# Mutating an antibody against a death-on-curing family toxin

The target, a type II toxin-antitoxin death-on-curing family toxin from Komagataeibacter: MNEPEFLEVDAVLFLHDCALREYGGAQGIKSADLLHSALDRPLNRYHYADPVPVDLFDIAAAYAFGIAGNHPFNDANKRTGWACCVLFLKANGQNVAITAPDVVERMVALVERKIDETEFAIWLRKHQLP

The starting antibody Fv: VH: EVQLVQSGAEVKKPGSSVKVSCKASGGTLKFAYISWVRQAPGQGLEWMGGIFILFEFANYAQKFQGRVTITADESTSTAYMELSSLRSEDTAVYYCARSSFGSAFKFDSWGQGTLVTVSS VL: NFMLTQPHSVSESPGKTVTISCTRSSGAYFSYSPYWYQQRPGSAPTTVIYRPPKSNSGVPDRFSGSIDSSSNSASLTISGLKTEDEADYYCQSFEVPNYGMVFGGGTKLTVL

Structure prediction before any mutation:
Amino acid sequence: MNEPEFLEVDAVLFLHDCALREYGGAQGIKSADLLHSALDRPLNRYHYADPVPVDLFDIAAAYAFGIAGNHPFNDANKRTGWACCVLFLKANGQNVAITAPDVVERMVALVERKIDETEFAIWLRKHQLP
Amino acid sequence: EVQLVQSGAEVKKPGSSVKVSCKASGGTLKFAYISWVRQAPGQGLEWMGGIFILFEFANYAQKFQGRVTITADESTSTAYMELSSLRSEDTAVYYCARSSFGSAFKFDSWGQGTLVTVSS
Amino acid sequence: NFMLTQPHSVSESPGKTVTISCTRSSGAYFSYSPYWYQQRPGSAPTTVIYRPPKSNSGVPDRFSGSIDSSSNSASLTISGLKTEDEADYYCQSFEVPNYGMVFGGGTKLTVL
């Protein structure tokens, strides 16, 4: 695949701020190291895809898992992880259609390790729009 | 290739409101962050606020909180900025700017600007 | 709340090199890359560099950005100056918490 457009740290921090303004919670970065690790995850999925190929949905799932799972912010980690996942897909020409209740259910399952990144990517791929 | 086209110049009296529009031509605003930035005569750029259309979330610079409202109509690919309780200090050129994909704050397209003159 | 401080003006001769600084007044680090904009008289701004060391598409290679974290300062460097480079230049950054996007005061570049 061609190199996708990755999210810059400024977009991630902005989406986190938007989530707090809309839904409340404590502002702030809990761990800068965990944030950097979370943002490295989608890059590593792309760069170390050999020998197993990856697609945009695999990389998007890495945003969701990395941010929501690493918990780099004081609050809104799940919503920020989801927002980054969706924005990455949109920035690279992909769309998904998923209801808000289904999103909440899947993000909770992902964070609680009831599903893994691969299963999350399969679920994203199933809901892609033409 | 995406062009941002803003509404025309306006002359307003103190205490009134102004609403400036910003329409995408040759594309859409659906997946973009749209900022509003103003520039008073002979002065620098000042960010007022913006809207992330996909999530319908607006945020505002603290200086303008309570006076500015930023909205969008995805179906017409148009963003709006309304500034109320106008003062002579609000005389400025008002720009809309569209963010690059993958970023929130790097603007890759700017509207032509809308001059708003507030005079008694 | 923080400020970005730029020199009010700089000037240099065609063919020479100029550097425009942008110093952040407060915050943890200049970890949020500054973006740079060029504004010619009577025109809307355009993006020059959206993050060091990357240059924006369509921007000549002679434009480059750098950051000095020890001084909390960024620089836009323009080599091989041309008369068409005469413009106002703005840096831009943001912070969390109490998020706000901030522009520097602008630097007028004169090419003599």
């Amino acid at each position: 695949m061609n190199e996708p457009e990755f999210l810059e740290v400024d977009a991630v921090l902005f989406l986190h701020d938007c989530a707090l303004r809309e839904y409340g919670g404590a502002q702030g970065i809990k761990s800068a190291d965990l944030l950097h690790s979370a943002l490295d995850r989608p890059l590593n999925r792309y760069h170390y895809a050999d020998p197993v190929p990856v697609d945009l949905f695999d990389i998007a799932a890495a945003y969701a898992f990395g941010i929501a799972g690493n918990h780099p912010f004081n609050d809104a980690n799940k919503r920020t992880g989801w927002a980054c996942c969706v924005l990455f897909l949109k920035a690279n020409g992909q769309n998904v259609a998923i209801t808000a209740p289904d999103v909440v259910e899947r993000m909770v399952a992902l964070v609680e390790r009831k599903i893994d990144e691969t299963e999350f990517a399969i679920w994203l791929r199933k809901h892609q729009l033409p | 290739e995406v062009q941002l086209v803003q509404s025309g110049a306006e002359v307003k009296k103190p205490g009134s409101s102004v609403k400036v529009s910003c329409k995408a031509s040759g594309g859409t605003l659906k997946f973009a962050y749209i900022s509003w930035v103003r520039q008073a005569p002979g002065q620098g750029l000042e960010w007022m606020g913006g809207i992330f259309i996909l999530f319908e979330f607006a945020n505002y610079a603290q200086k303008f909180q309570g006076r500015v409202t930023i909205t969008a109509d995805e179906s017409t690919s148009t963003a709006y900025m309304e500034l109320s309780s106008l003062r002579s200090e609000d005389t400025a050129v008002y720009y809309c700017a569209r963010s690059s994909f993958g970023s929130a704050f790097k603007f890759d397209s700017w509207g032509q600007g809308t001059l708003v003159t507030v005079s008694s | 709340n923080f400020m970005l401080t730029q020199p009010h003006s700089v000037s240099e001769s065609p063919g020479k090199t100029v550097t425009i600084s942008c110093t952040r007044s407060s915050g943890a680090y200049f970890s949020y890359s500054p973006y740079w904009y060029q504004q010619r008289p009577g025109s809307a701004p355009t993006t020059v560099i959206y993050r060091p060391p990357k240059s924006n598409s369509g921007v000549p290679d002679r434009f480059s950005g750098s950051i000095d974290s020890s001084s909390n300062s960024a620089s836009l460097t323009i080599s091989g100056l041309k008369t068409e480079d005469e413009a106002d230049y703005y840096c831009q950054s943001f912070e969390v918490p109490n998020y706000g996007m901030v522009f520097g005061g602008g630097t007028k570049l004169t090419v003599l």

The site centers on a target helix bearing acidic D10 and D17 and hydrophobic L13 and F14, with E8 just before it and K90 on another helix. Numbering is sequential along each chain. Antibody residues are marked VH or VL, and unmarked residues are the target's. Every structure and outcome here is a computational prediction, with nothing measured in a lab.

## VH S103G + VL Y32F + VL N98I

What happens when three polar groups go? Predicted binding is weaker. Glycine at VH 103, in CDR-H3, loses serine's hydrogen bond to D10. VL F32 shifts from L13 to V9, and VL I98 reaches L13 and F14, apparently without compensating. The starting design remains the current lead.

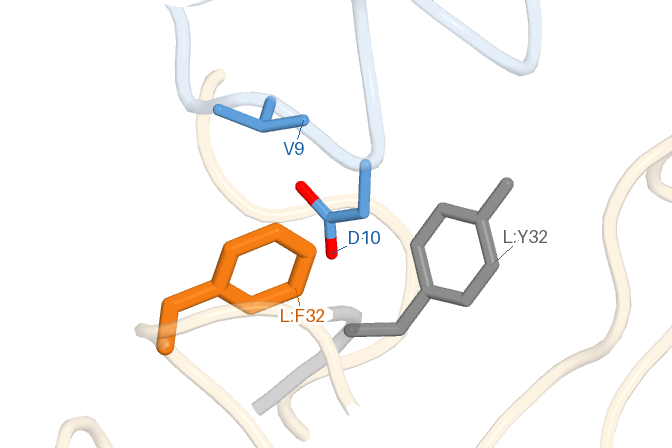
VL Y32F near V9 and D10, with the old side chain gray, the new one orange and target residues blue. In every panel, a dashed line is a polar contact in that particular model; the text counts only contacts that most of the models share.

## VH F101V + VH S103I + VL Y35H

How do two branched residues and a histidine fare? This mutant is inferior by the score. VH V101 moves from A91 to L87, while VH 103 and VL 35 both lose hydrogen bonds to D10, a plausible cost.

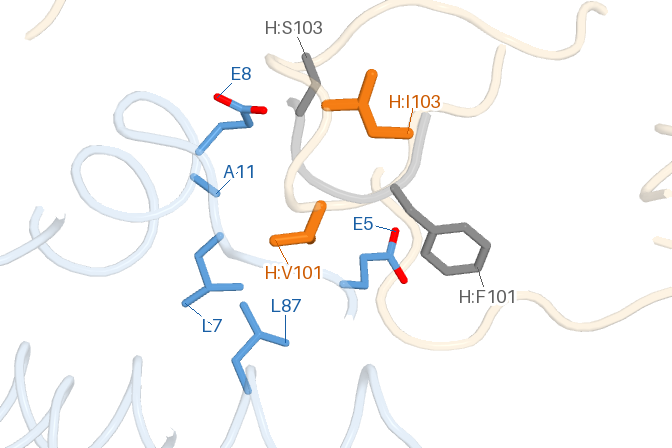
VH F101V + VH S103I beside E5, L7, E8, A11 and L87.

## VH F101V + VL Y99S

What if two aromatic side chains shrink? The modelled interaction gets stronger, making this the current lead. In CDR-L3, VL S99 still touches F14 and now hydrogen-bonds to D17. Its smaller size may let the VL N98 backbone make its new bonds to D17 and R21. VH V101 adds contact with E5, so either mutation could contribute.

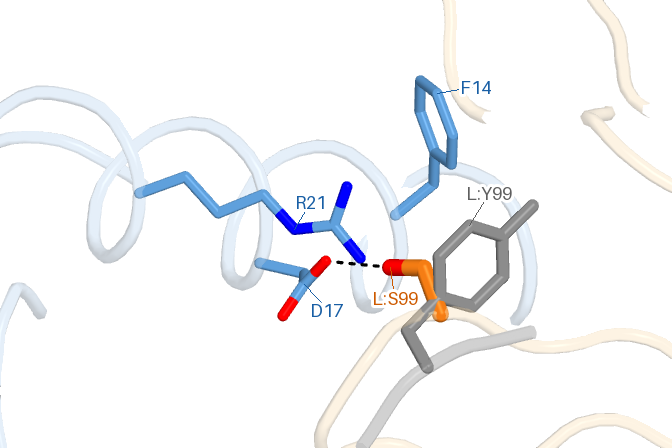
VL Y99S with F14, D17 and R21.

## VH S103N + VH K106A + VL F30L

What follows from adding an amide and removing a charge and a ring? Predicted binding is far weaker. VH 103 loses its D10 hydrogen bond, VH 106 its E8 salt bridge, and VL 30 its packing against L13, I29 and A32. Their separate costs are unknown.

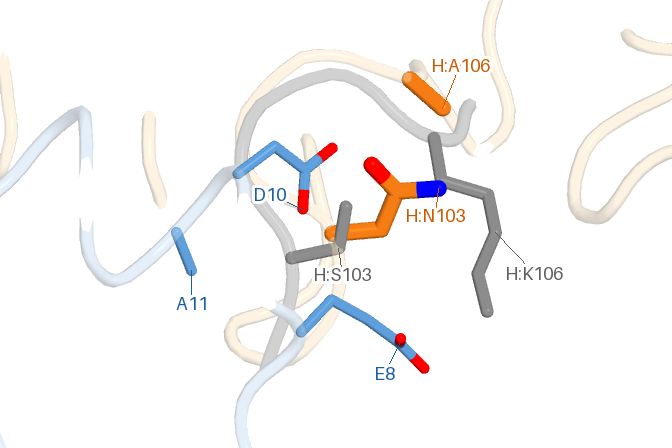
VH S103N + VH K106A near E8, D10 and A11.

## VH G102T + VL S33I

Suppose two small residues become branched: what then? The pair is predicted to destabilize the complex. VH T102 hydrogen-bonds to E5, but the pose shifts and glycine's backbone bond to E8 disappears, which may outweigh that gain. VL I33 finds no lasting contact.

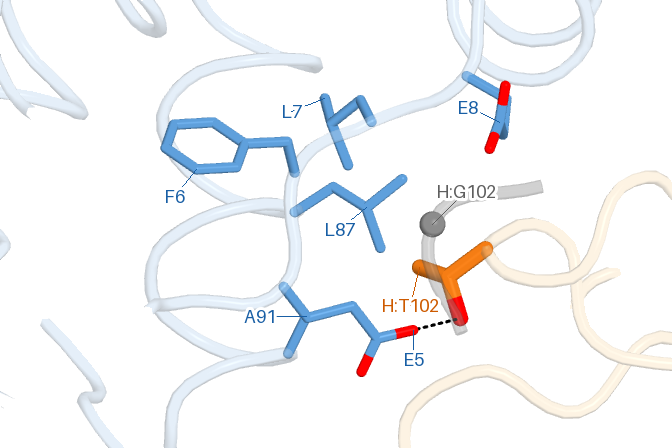
VH G102T among E5, F6, L7, E8, L87 and A91.

## VH G102S + VL Y32W

What about serine there, alongside a tryptophan? The modelled interaction weakens. VH S102 keeps the E8 bond and adds bonds to E5 and F6, while VL W32 reaches L35 and H36. Losses elsewhere, including the bond from VL N98 to D17, offer only an uncertain explanation.

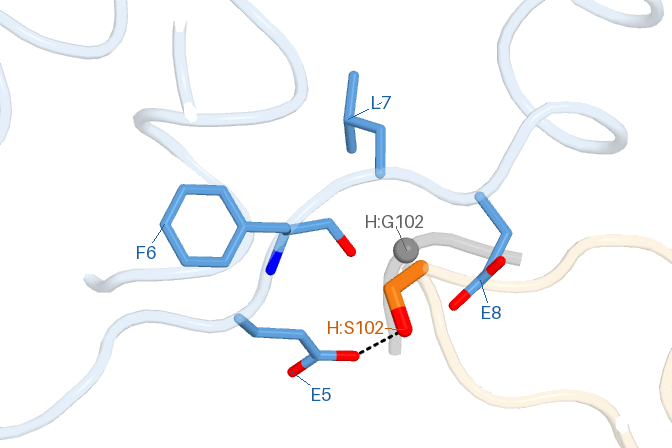
VH G102S beside E5, F6, L7 and E8.

## VH L54D + VH G102R + VL S31N

How does the site take two new charges and an amide? By the score, the mutant is inferior. VH R102 forms salt bridges with E5 and E8, but VH D54 only grazes K90, and VL Y35 loses its D10 bond. Charge pairing may not repay those losses.

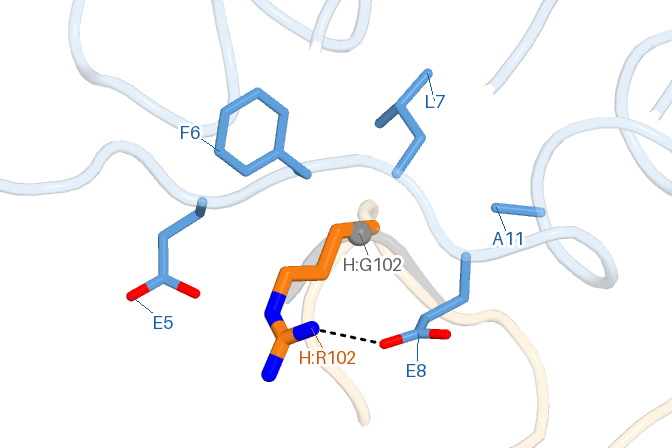
VH G102R with E5, F6, L7, E8 and A11.

## VH G102T + VH A104I + VL P53G

What does threonine do in different company? This combination is predicted to stabilize the complex and becomes the current lead. VH T102 now bonds to E5 while preserving the E8 backbone bond. The larger VH I104 adds A11 to its D10 and F14 contacts, perhaps fitting the helix more snugly. VL 53 has no steady contact before or after.

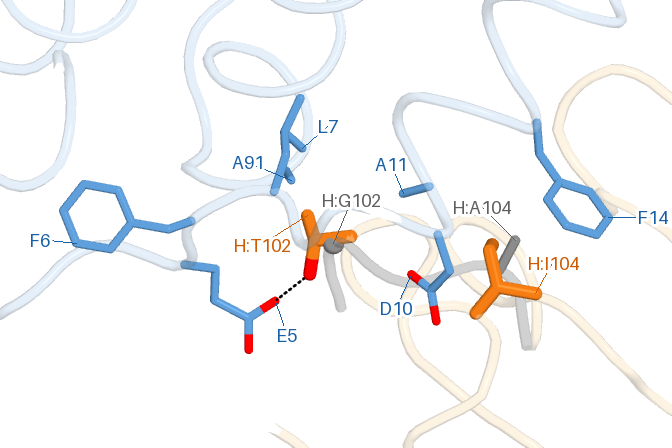
VH G102T + VH A104I near E5, L7, D10, A11 and F14.

## VH F31L + VL S31V + VL S33I

What comes of aliphatic residues in CDR-H1 and CDR-L1? Predicted binding is stronger, and all three carry forward. VH L31 retains contact with K90. VL V31 trades a backbone bond to H36 for packing against I29, and VL I33 now meets V9. Covering these nonpolar residues probably helps.

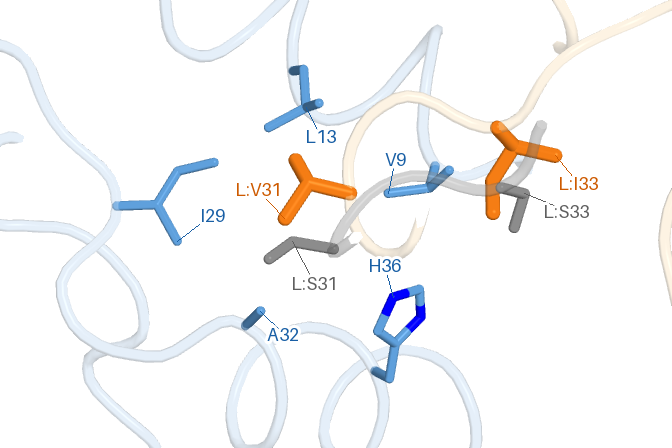
VL S31V + VL S33I with V9, L13, I29, A32 and H36.

## VH F52G + VH S103N

And if asparagine returns while CDR-H2 sheds a ring? The mutant is superior by the score and becomes the current lead. VH 52 leaves F14, but VH F55 takes up that contact, and VH N59 hydrogen-bonds to R21. This rearrangement may explain the gain, since VH N103 simply rests against E8 as serine did.

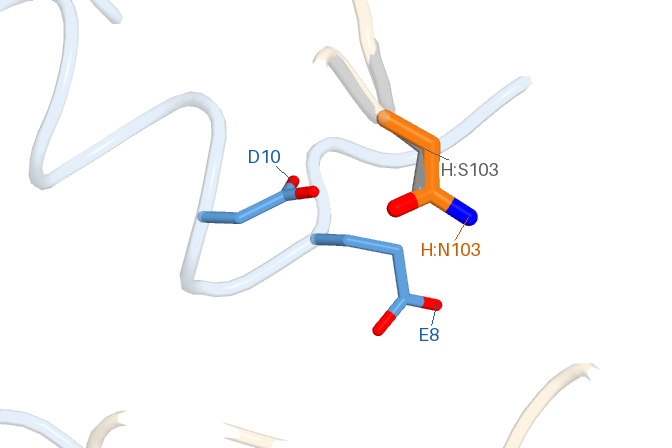
VH S103N beside E8 and D10.

## VH Y33V + VH F57V + VL P97S

What does replacing two aromatics and a proline change? Predicted binding is about the same, so the current lead stays. Neither valine keeps the rings' contacts with F14, C18 or R21, and VL S97 merely brushes Q27. The contacts do not explain this tolerance.

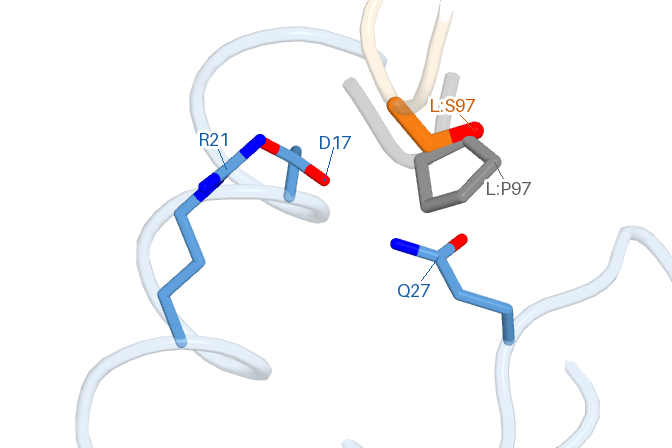
VL P97S near D17, R21 and Q27.

## VL F30L + VL P97A

How does trimming VL alone play out? The score is essentially level, and neither mutation is kept. VL L30 loses packing against A32 and H36 but retains its H36 backbone bond. VL V31 picks up A32, possibly compensating, while VL A97 hardly reaches Q27.

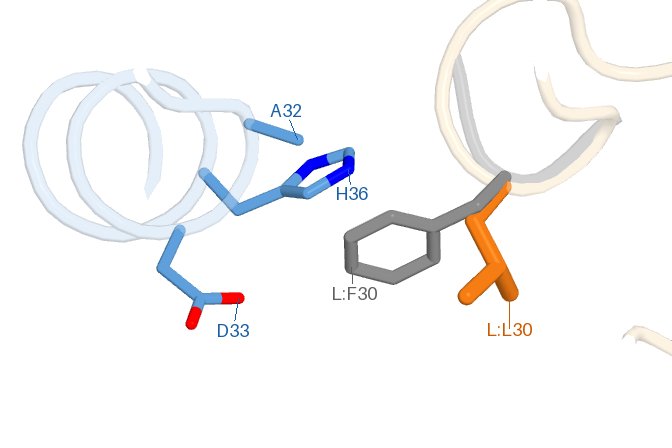
VL F30L with A32, D33 and H36.

## VH T102V + VH N103D + VH I104V

What if CDR-H3 carries an aspartate between valines? The modelled interaction gets weaker. VH V102 lacks the hydroxyl that bonded to E5, VH V104 loses A11, and VH D103 puts negative charge near E8 and D10, where repulsion is likely.

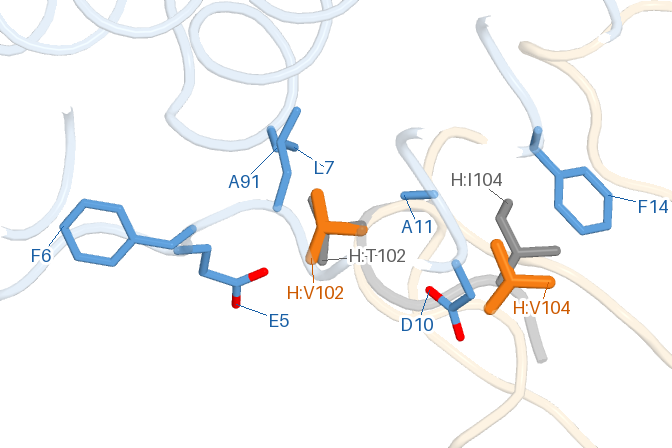
VH T102V + VH I104V near E5, L7, D10, A11 and F14.

## VH T102W + VL F30W

What do two tryptophans bring? They are predicted to destabilize the complex. VH W102 reaches A91 and VL W30 reaches D33, but E5 loses its hydrogen bonds from VH 102 and VH S100. Extra packing seems a poor substitute.

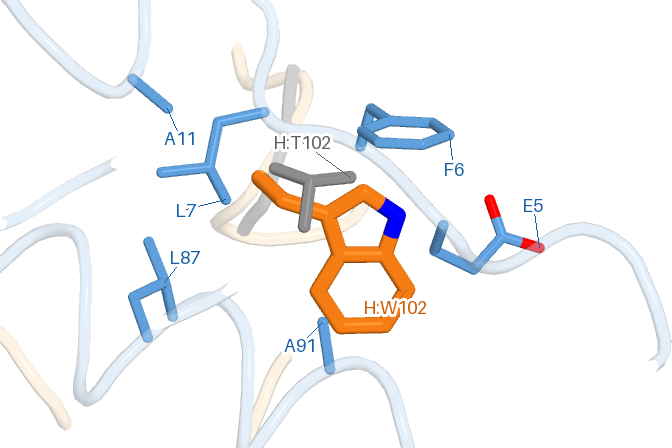
VH T102W among E5, F6, L7, A11, L87 and A91.

## VH I104R + VL F30T + VL V31L

How does arginine fare alongside two CDR-L1 mutations? Predicted binding weakens. VH R104 gains a D10 salt bridge but gives up A11, and VH F105 loses its backbone bond to D10. VL T30 sheds the ring's packing, while VL L31 keeps I29. Again, a salt bridge may not offset the accompanying losses.

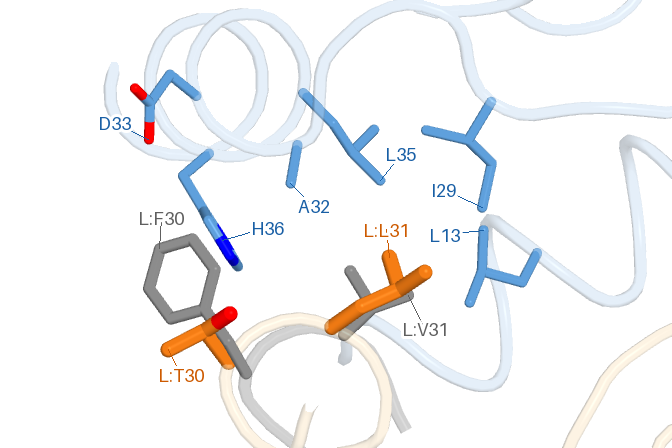
VL V31L + VL F30T with L13, I29, A32, D33, L35 and H36.

## The resulting design

The best design is the lead established by VH F52G + VH S103N, far superior to the start by the score and with a confidently predicted interface. It also carries VH F31L + VH F101V + VH G102T + VH A104I and VL S31V + VL S33I + VL P53G + VL Y99S.

Its sequence: VH: EVQLVQSGAEVKKPGSSVKVSCKASGGTLKLAYISWVRQAPGQGLEWMGGIGILFEFANYAQKFQGRVTITADESTSTAYMELSSLRSEDTAVYYCARSSVTNIFKFDSWGQGTLVTVSS VL: NFMLTQPHSVSESPGKTVTISCTRSSGAYFVYIPYWYQQRPGSAPTTVIYRPGKSNSGVPDRFSGSIDSSSNSASLTISGLKTEDEADYYCQSFEVPNSGMVFGGGTKLTVL

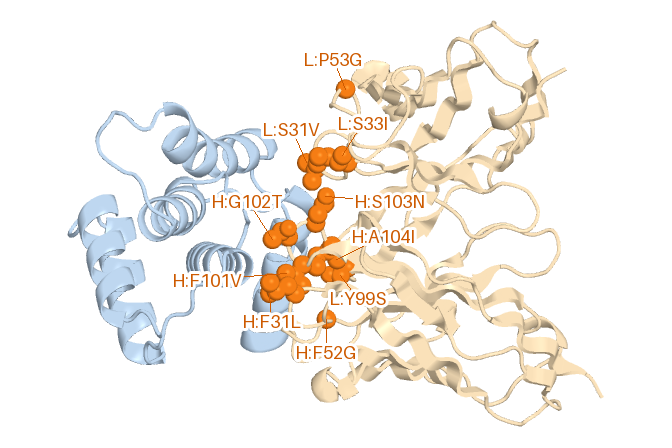
The final complex, with the target pale blue, the binder pale orange and side chains that differ from the start as orange spheres.

## What does this target want?

The predictions favor a CDR-H3 anchored by backbone bonds, from VH 102 to E8 and from VH 104 and VH 105 to D10. They favor threonine at VH 102, bonding to E5, in combination with isoleucine at VH 104, covering A11 and F14. A neutral polar residue suits VH 103.

Around that core, the favored designs place aliphatic residues at VL 31 and VL 33 against I29 and V9, a small hydrogen-bond donor at VL 99 near D17, and hydrophobic residues at VH 54 and VH 55 against K90 and F14. Because mutations come in groups, these individual preferences are inferences.

The predictions argue against negative charge beside E8 and D10, against stripping VH K106 and VL F30 of their contacts together, and against adding bulk or salt bridges at the expense of existing hydrogen bonds.